An aspartate sits at the very end of the target chain, putting a negative charge beside a stretch of β-sheet where leucine and valine lie among arginines and other acidic residues. The target is elongation factor Tu from Corallococcus, possibly a single domain of it, and the binder is a nanobody.

Target sequence: MRERLLIRAVVRLLTPEEGGSHGPMGKEFRPNWNIGSRADDGQMALDGGFVTLDDAGPLVPGQEKEAVIEPLLSEPWLHVAQGMEIPMHAGARVIGSARVLEIVWD

Starting nanobody: QGQLVESGGGLVQPGGSLRLSCADAGDTFTPSISAWYRQAPGKERELVARIALNGSTDYADFVKGRFTISRDNAKSTLYLQMNSLKPEDTAMYYCARRPLKNLSKKYWGQGTRVTVSA

Folding the sequences together gives this model.
């Protein structure tokens, strides 16, 4: 059974003034993340990672909350480390970010 | 943070079934990553099944198709349905949890014994 990567982070949604285009998020959501992956043609590729907020939510624009990110595939995330800030996407649009607090292999 | 209490073990014949339960007596609503482990006499503890925060499940190769991990979040209870039991499944079965808010900490129950014998 392969180890599973778990990431504890502070997750934030952008405000409309910052260019955000997403409304409040519930306790659980499944955004895409820019962790530097590339498609075969060299263009930016995104990686899925499920988010569970520490509290009931919602996460509203401009708000930060602690959460766990569960990457759908752990291998693309091997370079992700404490202190990194990774952009959060809905499709091609940046809607927020996470700052990594802790990496745990389960 | 509660104390984990396993139940449902016992003596069963080969081919039989058991349903193990694990309740968190002190914390009825904290989300966690949860798992079942087992330890046979003279062997190292090994992962049997795991269920993630997002609900996805993983199983050890030796139990694939015979066991099912599940949970009831409203009751804060973890289950292991064990079918088609074999003598080599004889072990102490433990539940373990990593709380959402403290992933580096893993909590263990005291275990429930499963014996599969003709």
């Amino acid at each position: 059974m392969r180890e599973r990567l778990l990431i504890r982070a502070v997750v934030r949604l952008l405000t409309p003034e910052e260019g955000g285009s997403h409304g409040p998020m519930g306790k659980e959501f499944r955004p895409n993340w820019n962790i530097g992956s590339r498609a075969d043609d060299g263009q930016m590729a995104l990686d899925g990672g499920f988010v569970t907020l520490d509290d009931a939510g919602p996460l509203v624009p401009g708000q930060e909350k602690e959460a766990v990110i569960e990457p759908l595939l752990s291998e693309p995330w091997l370079h992700v480390a404490q202190g990194m800030e990774i952009p959060m996407h809905a499709g091609a649009r940046v809607i927020g970010s996470a700052r990594v607090l802790e990496i745990v292999w389960d | 943070q509660g104390q984990l209490v396993e139940s449902g073990g016992g003596l069963v014949q080969p081919g039989g079934s058991l349903r193990l339960s694990c309740a968190d007596a002190g914390d009825t609503f904290t989300p966690s990553i949860s798992a079942w482990y087992r330890q046979a006499p003279g062997k190292e503890r090994e992962l049997v099944a795991r269920i993630a925060l997002n609900g996805s499940t993983d199983y050890a190769d030796f139990v694939k198709g015979r066991f099912t991990i599940s949970r009831d979040n409203a009751k804060s209870t973890l289950y292991l349905q064990m079918n088609s039991l074999k003598p080599e499944d004889t072990a102490m079965y433990y539940c373990a949890r990593r709380p959402l808010k403290n992933l580096s900490k893993k909590y263990w129950g005291q275990g429930t014994r499963v014996t599969v014998s003709a």

All structures and outcomes here are computed, so every verdict describes a predicted interface that no experiment has checked. Residues are numbered sequentially along each chain, with no antibody numbering scheme. Each mutant is built on and compared with the working design, the best so far.

Problem: What happens with asparagine in place of Arg98, in the nanobody's CDR3 loop?

Solution: The mutant ranks far lower. Arg98 forms a salt bridge with the target's terminal Asp106, and with asparagine the model cannot place the nanobody reliably. The shorter, neutral side chain probably lacks both the reach and the charge.

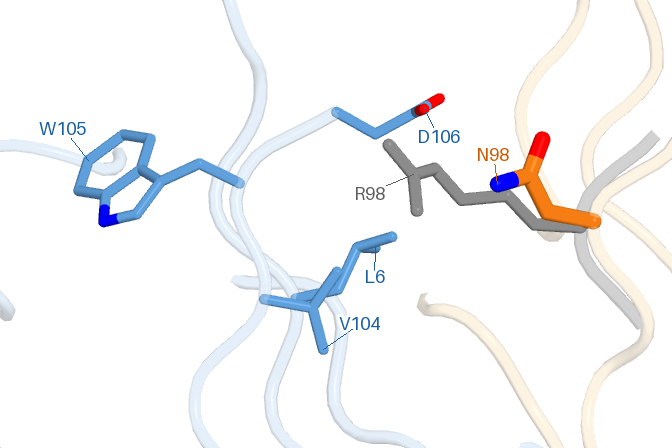
Asparagine in place of Arg98 near target Val104, Trp105 and Asp106, with the old side chain gray, the new one orange and target residues blue. Each close-up shows one of several predicted models, with close polar atoms joined by dashes; the text goes by what most predictions agree on, which may be fewer bonds.

Problem: What about asparagine in place of Leu103 and threonine in place of Lys106, both in CDR3?

Solution: This is a large predicted loss, with no dependable binding geometry. Leu103 rests against target Leu6, Val68 and Val104, while the binder's Lys106 only grazes target Asp106. Either mutation, or their combination, could be responsible.

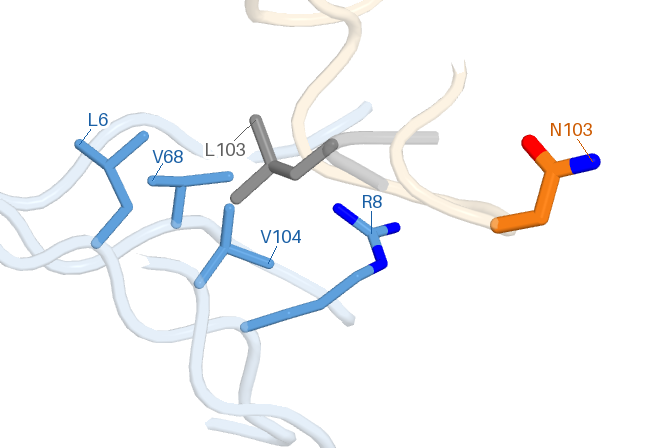
Asparagine in place of Leu103, overlaid on the earlier pose beside target Leu6, Val68 and Val104.

Problem: How does valine in place of Ile33 fare in CDR1?

Solution: It ranks higher and enters the working design. Valine keeps the contact with target Leu6, and the binder's Arg98 now also meets target Val104. A slightly smaller side chain may let its neighbors settle.

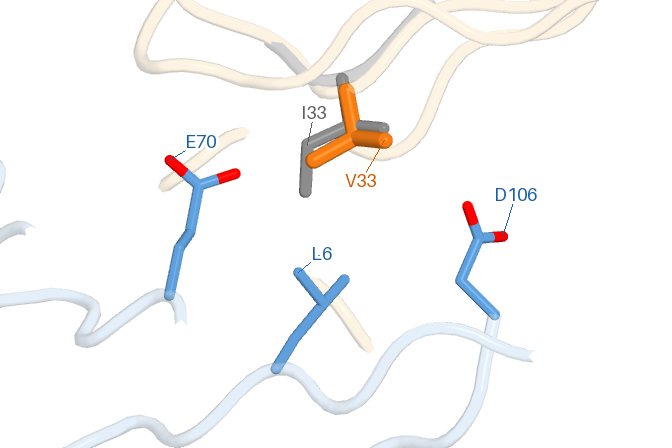
Valine in place of Ile33, with target Leu6, Glu70 and Asp106.

Problem: What follows from methionine in place of Ala52 in CDR2 and glycine in place of Ser104 in CDR3?

Solution: The pair is computed to be favorable, and both are kept. Alanine hardly reaches target Glu70, whereas methionine lies against target Arg4, Leu6 and Glu70. Glycine stays as peripheral as serine, and the binder's Lys106 gains a salt bridge to target Asp106. Better filling by methionine is plausible, but neither mutation is tested alone.

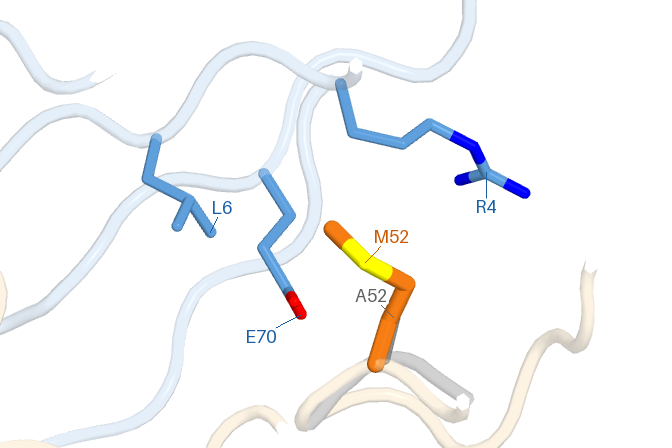
Methionine in place of Ala52, with target Arg4, Leu6 and Glu70.

Problem: What does aspartate do in place of both Ser56 in CDR2 and Leu100 in CDR3?

Solution: By the model, this mutant is much less likely to bind, and its placement is uncertain. Ser56 hydrogen-bonds to target Arg4, and Leu100 touches target Thr52, Asp54 and Val68. An acid facing that aspartate and valine may be costly, though the two mutations are confounded.

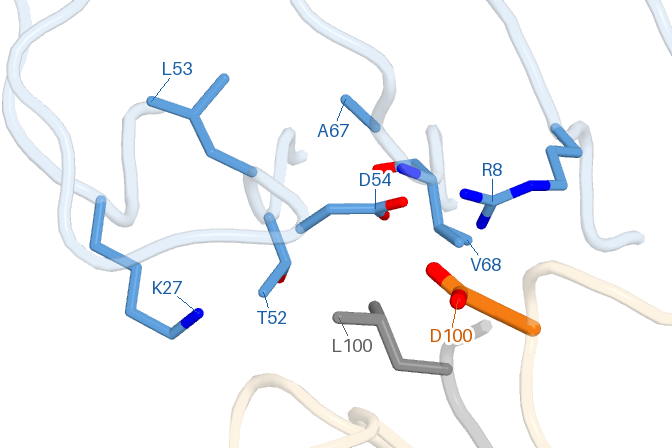
Aspartate in place of Leu100, overlaid on the earlier pose near target Thr52, Asp54 and Val68.

Problem: What is the effect of histidine in place of Arg50 in CDR2?

Solution: It is a large predicted loss. Arginine hydrogen-bonds to the backbone of target Arg2 and Asp106 and pairs with the charge of Asp106. Histidine still hydrogen-bonds to Asp106 but seems too short to link the two ends of the target chain.

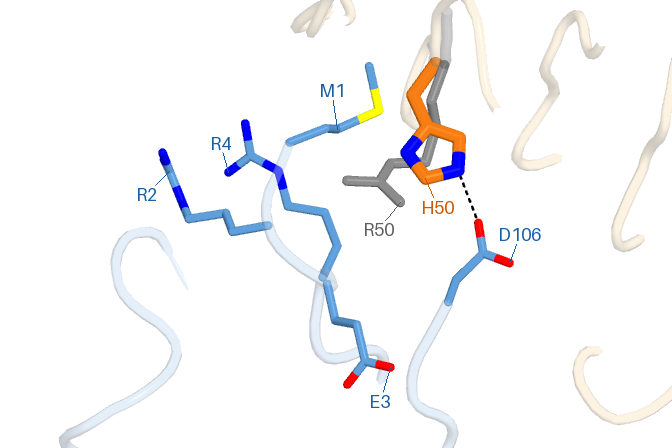
Histidine in place of Arg50, with target Arg2, Arg4 and Asp106.

Problem: How about serine in place of Asn54 in CDR2, together with tyrosine in place of Arg98?

Solution: The mutant ranks far lower. Serine preserves hydrogen bonding to target Glu70 and adds a backbone hydrogen bond with target Arg30. Tyrosine hydrogen-bonds to target Asp106 but gives up the salt bridge and the bond to target Trp105's backbone. Given the earlier asparagine result, losing Arg98 is the likelier cause.

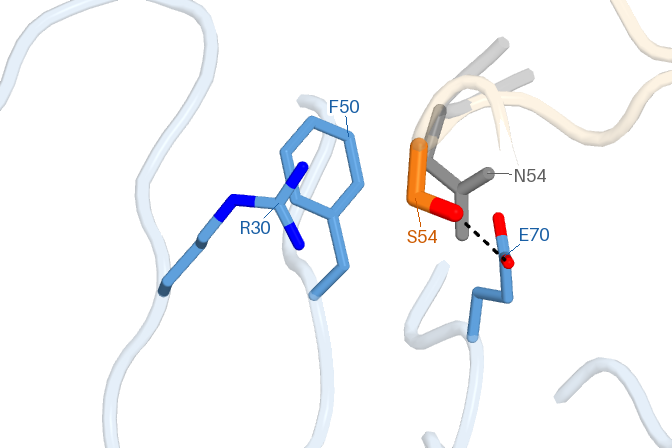
Serine in place of Asn54, with target Arg30, Phe50 and Glu70.

Problem: What happens in CDR2 with tyrosine in place of Leu53 and alanine in place of Ser56?

Solution: The pair is computed to be strongly unfavorable. Tyrosine touches target Leu6 and Val68, but the position loses its backbone hydrogen bond to target Glu70. Alanine has no hydroxyl to offer target Arg4. Either missing bond could matter.

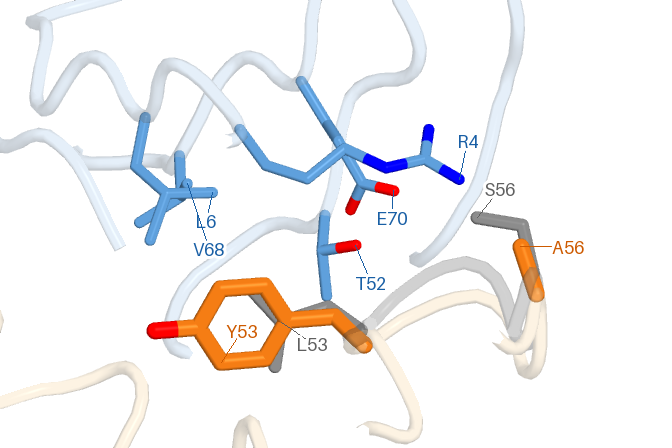
Tyrosine in place of Leu53 and alanine in place of Ser56, with target Arg4, Leu6, Val68 and Glu70.

Problem: How does CDR3 respond to phenylalanine in place of both Leu100 and Leu103?

Solution: The predicted loss is large. Phe100 shifts to target Leu6, Val104 and Asp106, losing a backbone hydrogen bond to target Arg8, while Phe103 finds no lasting partner. Contacts change in the other loops too, suggesting that the rings force a different fit.

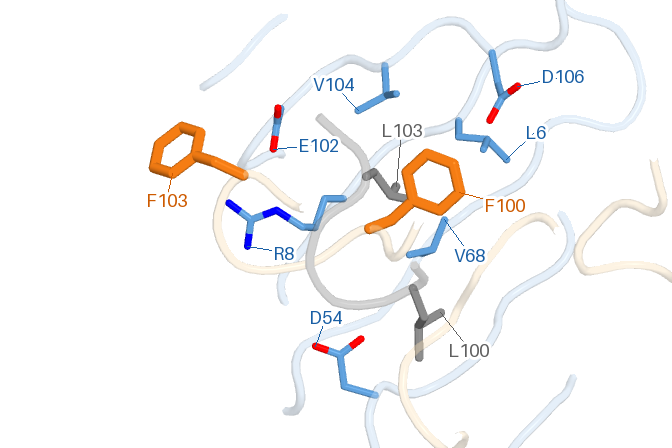
Phenylalanine in place of Leu100 and Leu103, with target Leu6, Arg8, Val68 and Val104.

Problem: What comes of leucine in place of Tyr59 in CDR2?

Solution: The ranking is essentially unchanged, and tyrosine stays. Either side chain only brushes target Met1, so there is probably little at stake.

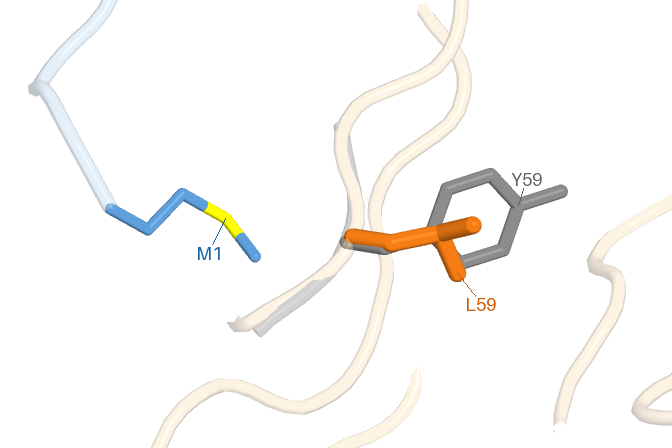
Leucine in place of Tyr59, beside target Met1.

Problem: What about glutamate in place of Met52?

Solution: It ranks far lower, with no convincing placement. Glutamate could in principle pair with target Arg4, but methionine also touches target Leu6 and Glu70. A carboxylate is probably unwelcome between a hydrophobic side chain and another acid.

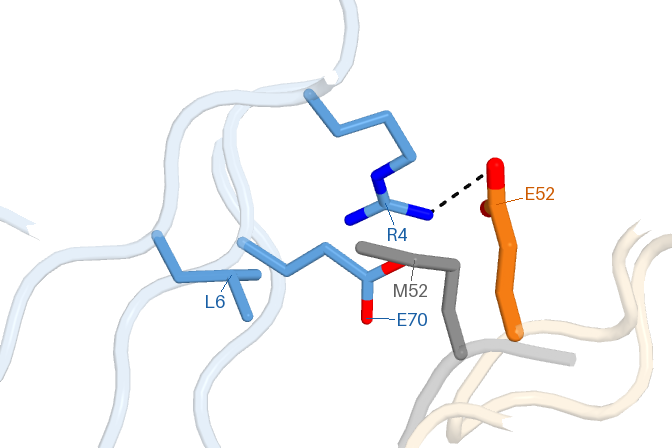
Glutamate in place of Met52, with target Arg4, Leu6 and Glu70.

Problem: How does serine in place of Leu100 compare?

Solution: It ranks about level and is not kept. Serine only skims target Thr52, Asp54 and Val68, and the backbone bond to target Arg8 disappears. New contacts from the binder's Pro31 to target Lys27 and Thr52 may compensate.

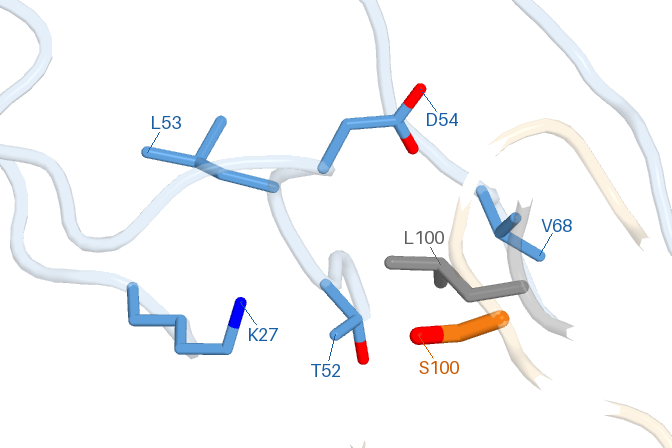
Serine in place of Leu100, with target Lys27, Thr52, Asp54 and Val68.

Problem: What if serine in place of Asn54 is combined with asparagine in place of Leu103?

Solution: This is a predicted gain, and both join the working design. Ser54 keeps its contacts with target Phe50 and Glu70 and adds the backbone bond with target Arg30. Asn103 leaves the hydrophobic patch, while in CDR1, Phe29 reaches target Lys27 and Ala56, and Pro31 meets target Thr52. Each mutation appeared earlier in a losing pair, so a pair's result need not apply to its members.

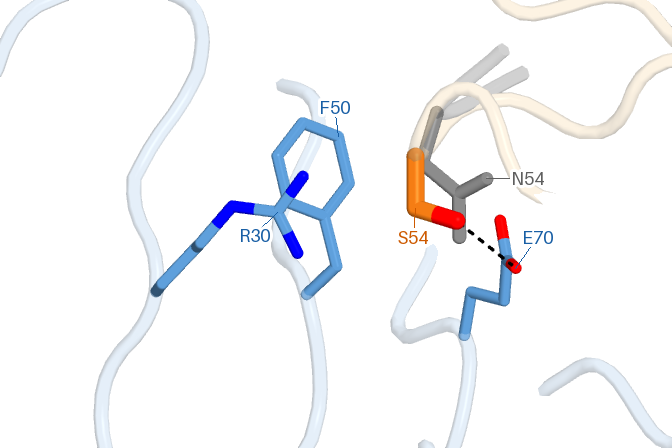
Serine in place of Asn54, beside target Arg30, Phe50 and Glu70.

Problem: What happens with arginine in place of Ser54 and tyrosine in place of Leu100?

Solution: The model finds binding much less likely and settles on no clear arrangement. Ser54 sits by target Arg30, and Leu100 now lies against target Leu6 and Val68. Crowding at either site, or repulsion between arginines, could explain it.

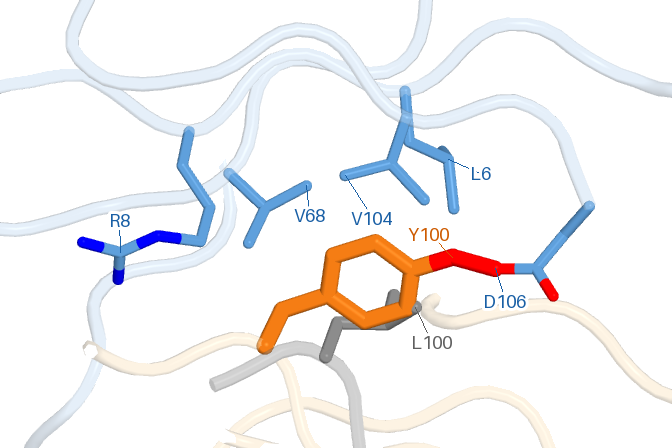
Tyrosine in place of Leu100, with target Leu6, Arg8 and Val68.

Problem: How does phenylalanine in place of Arg50 fare?

Solution: It is computed to be strongly unfavorable. The ring touches target Met1 and Arg4 but cannot reproduce arginine's hydrogen bonds or salt bridge. The binder's Asp58 also loses its salt bridge to target Arg4. Nonpolar contact alone seems insufficient here.

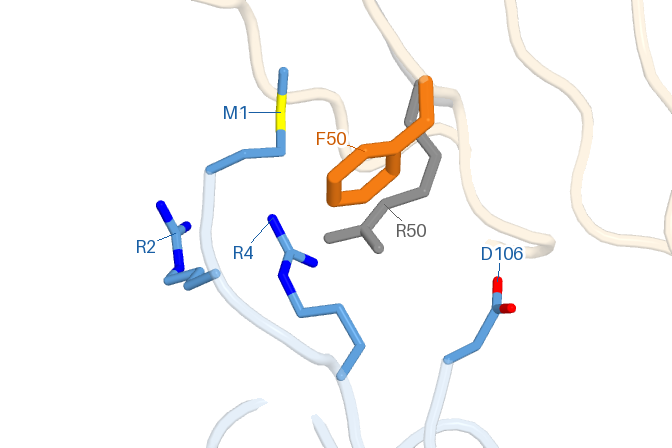
Phenylalanine in place of Arg50, with target Met1, Arg4 and Asp106.

Problem: And tyrosine in place of Arg50, with histidine in place of Ser54?

Solution: The mutant ranks far lower, and the modelled complex is unreliable. Losing Arg50's hold on target Arg2 and Asp106 may be enough, as the earlier replacements suggest. Histidine could also disturb the bonding around target Glu70.

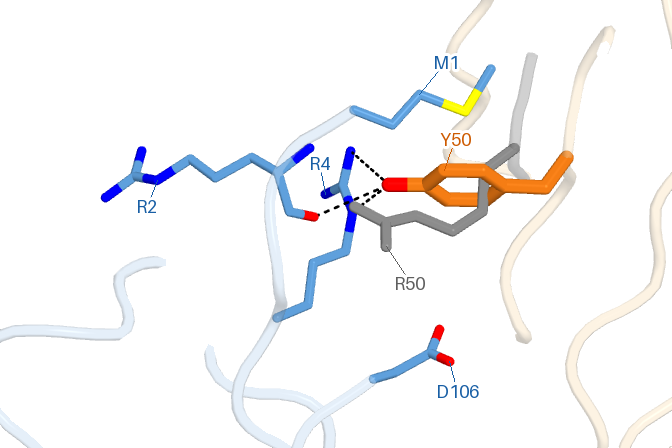
Tyrosine in place of Arg50, with target Met1, Arg2 and Asp106.

Problem: What does glutamate in place of Leu100 do?

Solution: It brings a large predicted loss and no trustworthy pose. Serine was tolerated in the previous working design, so lost contact with target Leu6 and Val68 may matter less than bringing a negative charge to that patch, near target Asp54.

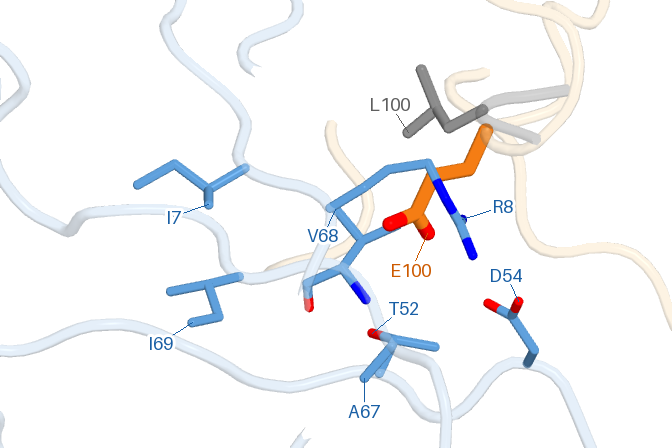
Glutamate in place of Leu100, overlaid on the earlier pose near target Arg8, Asp54 and Val68.

Problem: What is the effect of lysine in place of Arg98?

Solution: It ranks lower. Lysine keeps the charge but scarcely contacts target Asp106, and the hydrogen bond to target Trp105's backbone is gone. Arginine's longer reach and forked guanidinium group appear to matter.

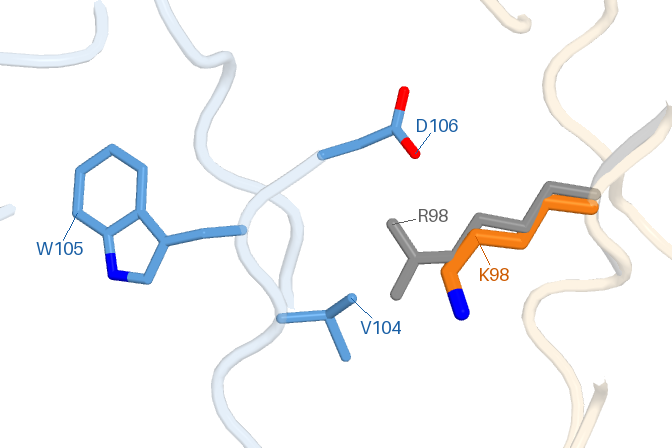
Lysine in place of Arg98, with target Val104, Trp105 and Asp106.

Problem: What about aspartate in place of Ser56, with isoleucine in place of Leu100?

Solution: The pair is computed to be roughly neutral and is not adopted. Asp56 forms salt bridges with target Arg2 and Arg4, perhaps offset by its closeness to target Glu70. Isoleucine keeps leucine's contacts and adds target Val104, while the binder's Lys101 loses a salt bridge to target Asp54. This points to position 100 as the likelier trouble in the double aspartate mutant, though the working design has since changed.

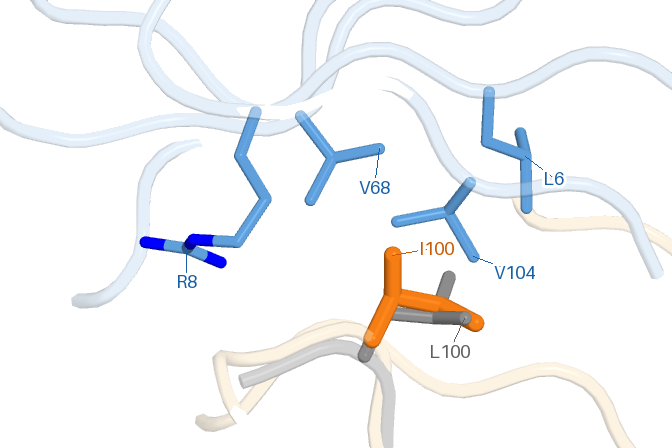
Isoleucine in place of Leu100, with target Leu6, Arg8, Val68 and Val104.

The best design ranks far higher than the start and has a confidently predicted interface. It carries valine in place of Ile33, methionine in place of Ala52, serine in place of Asn54, asparagine in place of Leu103 and glycine in place of Ser104.

Final nanobody: QGQLVESGGGLVQPGGSLRLSCADAGDTFTPSVSAWYRQAPGKERELVARIMLSGSTDYADFVKGRFTISRDNAKSTLYLQMNSLKPEDTAMYYCARRPLKNNGKKYWGQGTRVTVSA

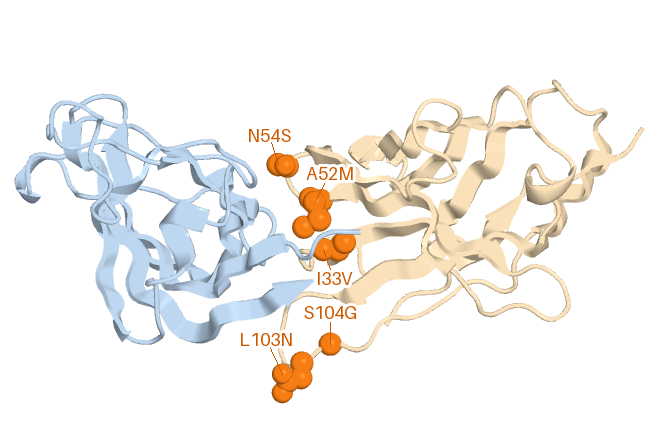
The whole final complex, with the target pale blue, the binder pale orange and side chains that differ from the start as orange spheres.

The predictions favor, above all, arginines at binder positions 50 and 98, which pair with target Asp106 and hydrogen-bond to nearby backbone. Every mutant replacing either ranks lower, even with lysine at 98.

Along the target's sheet, they favor valine at binder position 33 and a CDR2 with flexible, nonpolar methionine at 52, leucine at 53 and small, polar serine at 54, gathered around target Glu70. Support for these CDR2 choices comes mostly from paired mutations. Serine or aspartate at binder position 56 can engage target Arg4, alongside the binder's Asp58.

Binder position 100 accepts leucine, isoleucine or serine in the settings tried, and 103 need not be hydrophobic when 54 is serine. The things to avoid, by the model, are acids at binder positions 52 and 100 and, less certainly, bulkier side chains at 53, 54, 100 and 103.